# Nanobody variants against a DUF3291 domain-containing protein

The target is a DUF3291 domain-containing protein from the Bacteroidota/Chlorobiota group.

Target sequence: MILVLTSITLKSPLKFFSLSYKAMRIIQQMQDSSCIAFQKRGFWTTHYTMTLWRNIEDMKRFSGNGAHLAAIKSASLIATEVRTLTLEADELPKWREAGLLLKEKGKTLRYE

Starting nanobody, numbered sequentially along the chain: EVQLVESGGGVVQPGGSLRLSCAASGFTFSSYRMYWYRQAAGIERELIASIDFGGSTKYVDSVKGRFTISRDNSENTMYLQMNSLRAEDTGLYYCARVVGYDPARQRFIYYWGQGTLVTVSS

Modelled complex:
Amino acid sequence: MILVLTSITLKSPLKFFSLSYKAMRIIQQMQDSSCIAFQKRGFWTTHYTMTLWRNIEDMKRFSGNGAHLAAIKSASLIATEVRTLTLEADELPKWREAGLLLKEKGKTLRYE
Amino acid sequence: EVQLVESGGGVVQPGGSLRLSCAASGFTFSSYRMYWYRQAAGIERELIASIDFGGSTKYVDSVKGRFTISRDNSENTMYLQMNSLRAEDTGLYYCARVVGYDPARQRFIYYWGQGTLVTVSS
């Protein structure tokens, strides 16, 4: 199965309200998807998600549509940095392990 | 070690009700989509209901309006409230969580409980 790890670093703590609105719409989209598992965590300006999918095609179908696509297109309005890592796994890792994987192997996209 | 333990099965008359429970351990229950399956004698297990990590539910048509799936994440427990039971509802009821995917067979691999027997007879 496919594990996707994501972090987003907000431009300011006040951007959390915009992030929360976008996250609510993304969670609604997940209710109609093949997403197997989901967990989120955040503090101050840094917020993390992890999702588990059957395969890469299911993940791409979700990420390329609806509220998730809209959130990607507008990420530069609220964030300074997004990191992502896609890897094979059959379970959600613990948060400490997820943080290390993202730091060591994550792809970073910065906005200015 | 993932464990799923079903309970609450029994014998009930047509039109009656039962409430099944699935106690989960060995994983972060609140983060996973969970499923109820049933198996009548001589046929494959069939999906009957699912509940996601946000509490959104889905049902197959044959149980919609009669069965209600729910979860209590603080107790690591999923429930199936079965109302207006019919003879065709007789079978073993399983709770399940996905553990993998077999691409050769194009099928999910599940952790299963032992099952709890529901018999609907007059």

All structures here are models, and the effects on binding are estimated from them without any experimental test.

1. The first variant puts serine in place of Asp52, a CDR2 residue that only grazes the target's Gln31. It is a better predicted binder than the starting nanobody and becomes the baseline. Ser52 lies against Gln31 and hydrogen-bonds to it, suggesting that a neutral side chain settles here more easily than a carboxylate.

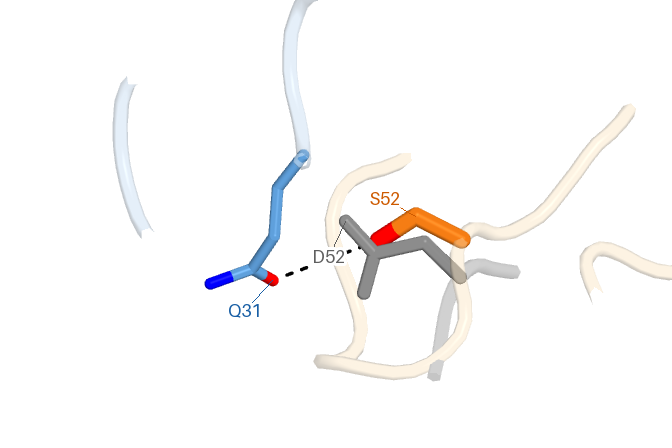
Serine (orange) in place of Asp52 (gray), beside the target's Gln31 (blue). Dashes in these pictures mark polar contacts in a single prediction; only those that persist from model to model count as bonds in the text.

2. In CDR3, lysine goes in place of Phe108, whose ring rests on the target's Ile36 and Arg54. This underperforms the baseline in silico. Lys108 finds no steady partner, although the binder's Tyr32 and Arg97 gain polar contacts with target Glu91. Losing nonpolar packing and bringing a positive charge near Arg54 probably both hurt.

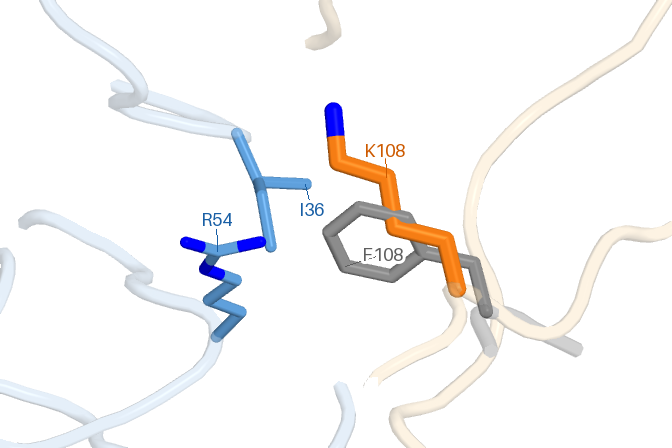
Lysine in place of Phe108, with target Ile36 and Arg54.

3. Next come tyrosine in place of Arg33 and isoleucine in place of Gly54. Arg33, in CDR1, hydrogen-bonds to the target backbone at Gln31, Ser33 and Cys35, and both pairs backbones with Ile36 and leans on it; Gly54, in CDR2, just brushes Gln31. The variant is expected to be a far weaker binder. It cannot be placed reliably on the target, and neither mutation can be blamed alone.

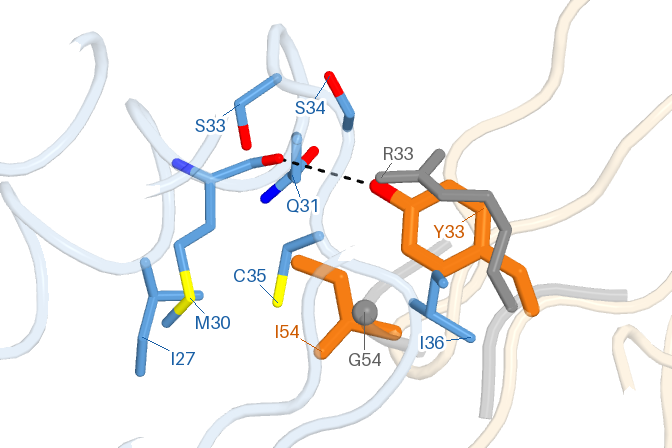
Tyrosine in place of Arg33 and isoleucine in place of Gly54, with target residues including Ile27, Gln31 and Ile36.

4. Tyrosine in place of Arg33 is now paired with lysine in place of Ser56, which hydrogen-bonds from CDR2 to the target's Gln31 and Asp32, in the stretch Arg33 holds. The pair underperforms badly in silico, with no dependable binding geometry. Suspicion falls on the recurring tyrosine, whose ring may fit poorly against the target backbone, but it is not tested alone.

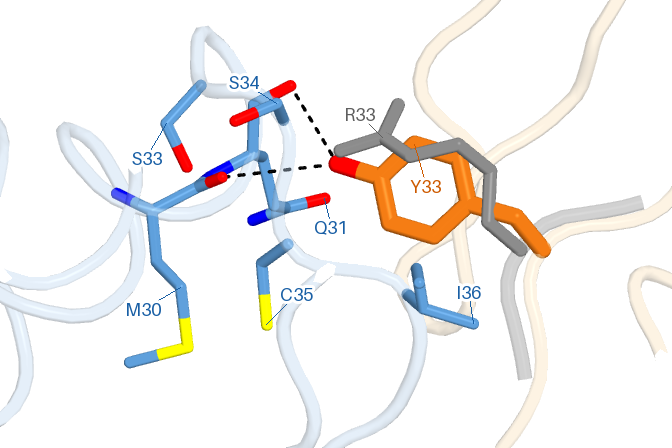
Tyrosine in place of Arg33, with target residues including Gln31, Ser33, Cys35 and Ile36.

5. Lysine in place of Arg33 is the sole mutation here, at the same contact with the target backbone from Gln31 to Ile36. Predicted binding is essentially unchanged, and arginine stays. Lys33 keeps only the backbone pairing with Ile36, so arginine's other hydrogen bonds seem dispensable when the replacement is also long, flexible and positive.

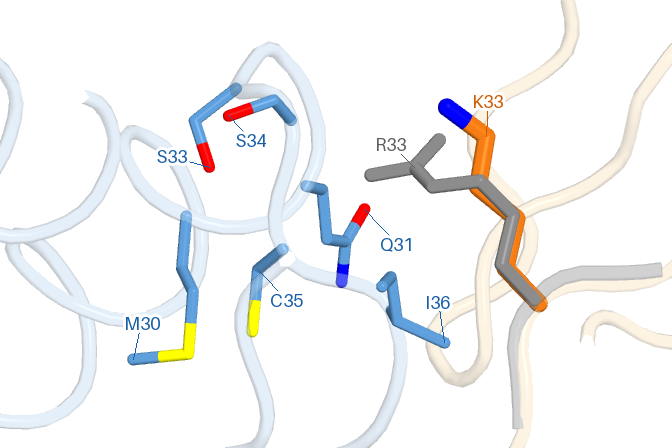
Lysine in place of Arg33, with target residues including Gln31, Ser33, Cys35 and Ile36.

6. This variant has aspartate in place of Gly54, which makes only glancing contact with target Gln31. It is a poorer predicted binder. Asp54 reaches the target's Ile27 and hydrogen-bonds to Gln31, but the binder's Arg33 loses its bond to Gln31, and Ser52 its packing there. The new side chain appears to gain contacts at its neighbors' expense.

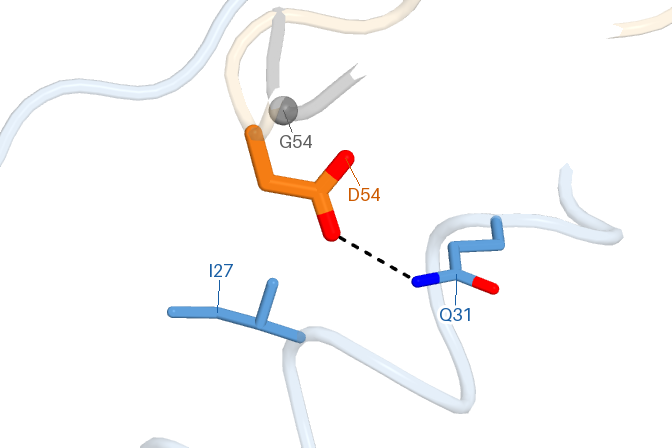
Aspartate in place of Gly54, with target Ile27 and Gln31.

7. Tryptophan goes in place of Arg33, the partner of the target backbone around Cys35, and glycine in place of Arg97, a CDR3 residue skimming target Asp90 and Glu91. A much weaker binder is expected. No trustworthy complex emerges; a bulky ring at binder position 33 is a plausible cause, though losing Arg97 may contribute.

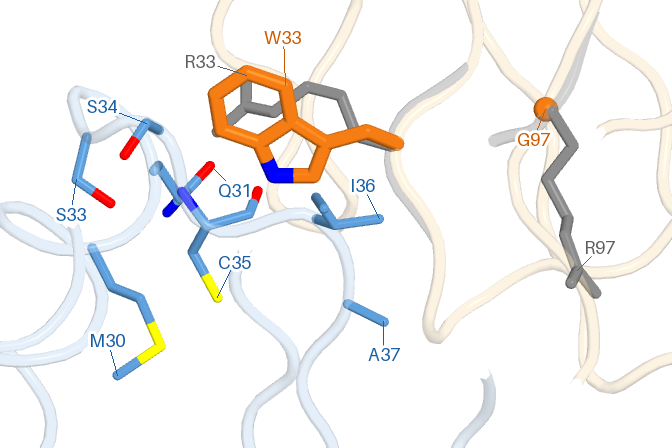
Tryptophan in place of Arg33 and glycine in place of Arg97, laid onto the baseline's pose, with target residues including Gln31, Cys35 and Ile36.

8. CDR3 receives aspartate in place of Gln106, which has no steady target contact, and leucine in place of Phe108, which lies on the target's Ile36 and Arg54. The variant outperforms the baseline in silico, and both mutations carry forward. Asp106 forms a salt bridge with Arg54, Leu108 still rests against that arginine, and the binder's Gly54 gains a backbone hydrogen bond to target Gln31. Charge pairing is an appealing explanation, but the mutations are not tested separately.

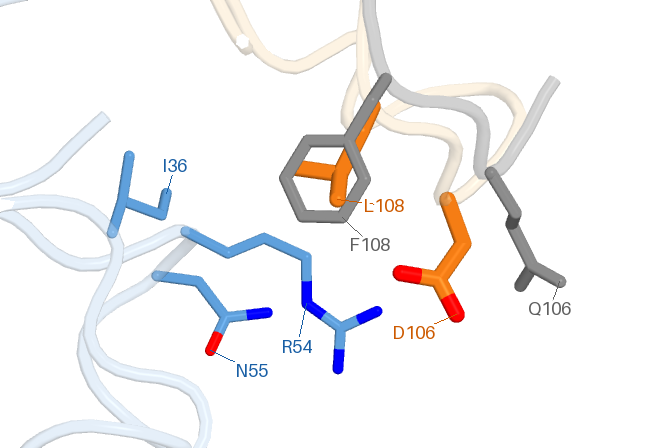
Aspartate in place of Gln106 and leucine in place of Phe108, with target Ile36, Arg54 and Asn55.

9. Tyrosine is tried in place of Val98, a CDR3 residue nestled against the target's Met1 and Ile36. This is a far poorer predicted binder, with no reliable docked arrangement. The hydrophobic spot that accommodates valine probably lacks room for a large ring.

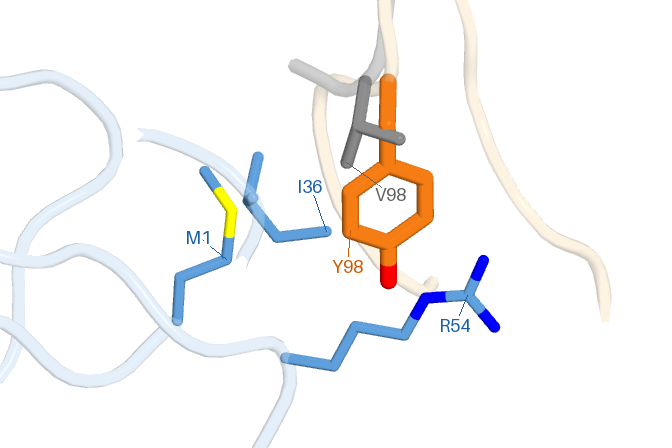
Tyrosine in place of Val98, with target Met1, Ile36 and Arg54.

10. Tyrosine in place of Lys58 accompanies tryptophan in place of Tyr101. Lys58, in CDR2, hardly reaches target Asp32, while Tyr101, in CDR3, lies against target Arg54 and Asn55. In silico, the variant underperforms by a wide margin. Trp101 keeps the same partners, but Tyr58 has no steady one, and the binder's Ser52, Gly54 and Gly55 lose hydrogen bonds to target Gln31. That suggests a displaced CDR2, which either mutation could cause.

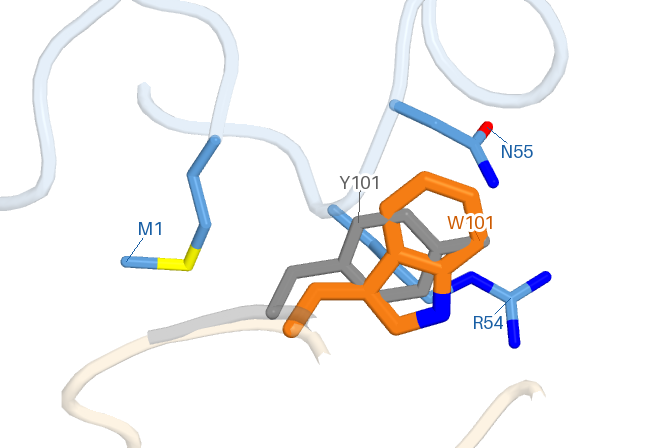
Tryptophan in place of Tyr101, with target Met1, Arg54 and Asn55.

11. Leucine goes in place of Gly100, where CDR3 passes lightly over the target's Met1 and Asp90. The result is expected to be a weaker binder. Leu100 makes the same marginal contacts, so these do not explain the decline.

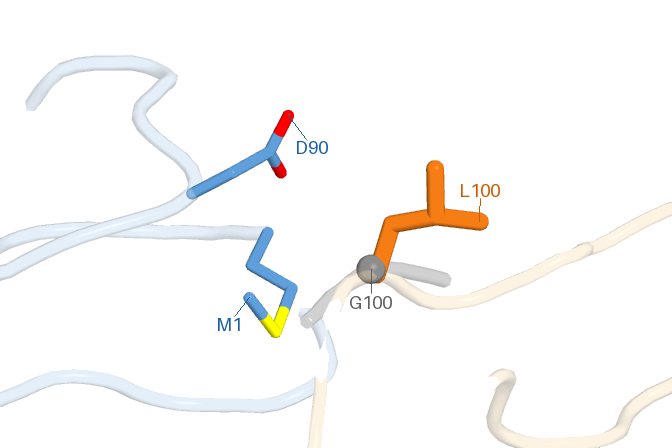
Leucine in place of Gly100, with target Met1 and Asp90.

12. Here serine stands in place of Gly54, whose backbone bonds to target Gln31, and glutamate in place of Val98, which sits on target Met1 and Ile36. Predicted binding is much poorer, and the complex is too uncertain to read contacts from. Burying a charge against hydrophobic residues would be costly, although the serine may share the blame.

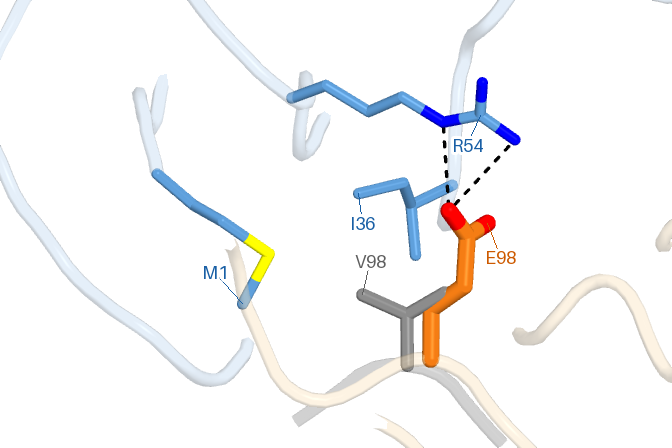
Glutamate in place of Val98, with target Met1, Ile36 and Arg54.

13. CDR2 takes leucines in place of both Phe53 and Gly54. The phenylalanine covers the target's Met30, Cys35, Ala37 and Phe38, and the glycine backbone bonds to Gln31. This variant strongly underperforms in silico. Leu53 retains only Phe38, Leu54 meets target Ile27 and Gln31, and the binder's Tyr32 and Gly55 lose contacts. Reduced aromatic packing and crowding of the loop may both matter.

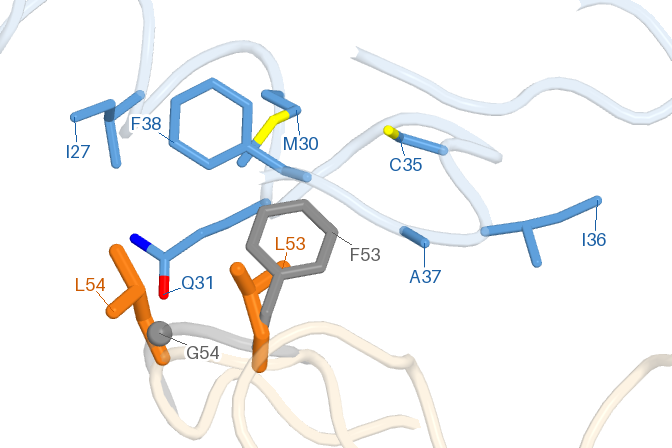
Leucines in place of Phe53 and Gly54, with target residues including Ile27, Met30, Gln31 and Phe38.

14. Leucine goes in place of Ser52 and arginine in place of Gly55, both CDR2 residues that hydrogen-bond to target Gln31. The variant is expected to be a stronger binder and becomes the baseline. Leu52 contacts the target's Met30 and Cys35 while its backbone bonds to Gln31; Arg55 has no steady partner. The binder's Phe53 trades Cys35 and Ala37 for target Ile27, Arg33 gains a bond to Met30's backbone, and Gly54 loses its bond to Gln31. Added hydrophobic packing may explain the gain, though a role for Arg55 cannot be excluded.

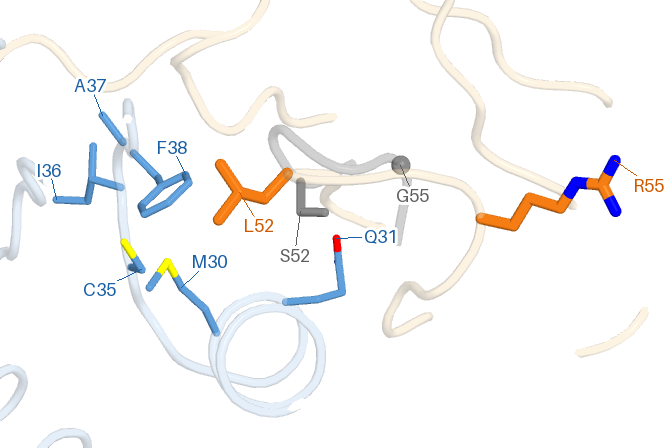
Leucine in place of Ser52 and arginine in place of Gly55, with target residues including Met30, Gln31 and Cys35.

15. Threonine in place of Ser50, a CDR2 residue at the fringe of target Gln31, comes with phenylalanine in place of Tyr101, which leans on target Arg54. Together they give a poorer predicted binder. Thr50 makes no steady contact and Phe101 still meets Arg54, but the binder's Asp106 loses its salt bridge. The tyrosine hydroxyl may help organize that site, though its effect is not isolated.

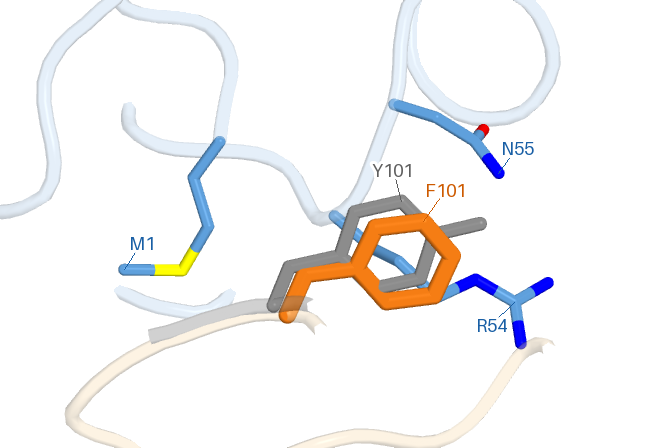
Phenylalanine in place of Tyr101, with target Met1, Arg54 and Asn55.

16. Methionine goes in place of Val99 and leucine in place of Gly100, CDR3 neighbors that only skim the target's Met1 and Asp90. The variant is roughly level with the baseline in silico and is not adopted. The contacts stay marginal and do not explain why Leu100 is tolerated here but not in variant 11.

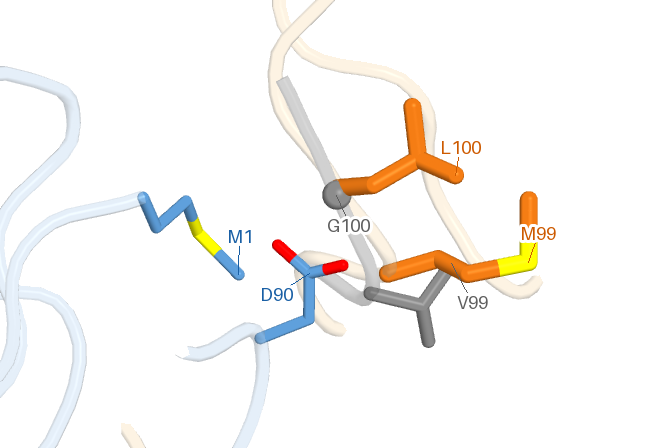
Methionine in place of Val99 and leucine in place of Gly100, with target Met1 and Asp90.

The best design overall is variant 14, which differs from the start by Leu52, Arg55, Asp106 and Leu108. It is a far better predicted binder than the starting nanobody, and its interface is modeled with confidence.

Final sequence: EVQLVESGGGVVQPGGSLRLSCAASGFTFSSYRMYWYRQAAGIERELIASILFGRSTKYVDSVKGRFTISRDNSENTMYLQMNSLRAEDTGLYYCARVVGYDPARDRLIYYWGQGTLVTVSS

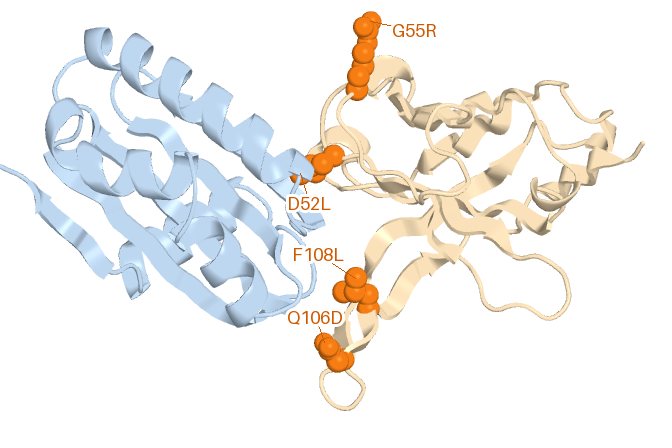
The final complex, with the target pale blue, the binder pale orange and side chains that differ from the start as orange spheres.

The predictions favor a binder whose CDR1 pairs backbones with the target strand, Ser31 with target Phe38 and Arg33 with target Ile36, while Tyr32 lies on target Ala37 and Leu92. Binder position 33 suits a long, positive side chain, arginine or lysine. In CDR2, they favor hydrophobic Leu52 and aromatic Phe53 around target Met30, glycine at 54, and backbone hydrogen bonds to target Gln31. In CDR3, they favor compact, nonpolar Val98 against target Met1 and Ile36, with Tyr101, acidic Asp106 and nonpolar Leu108 surrounding target Arg54.

On the binder, the predictions argue against aspartate at 54, tyrosine at 98 and lysine at 108, and show no benefit from leucine at 100. Aromatic rings at 33, leucine at 53, glutamate at 98 and replacements for Tyr101 also look unfavorable, though that evidence comes only from paired mutations.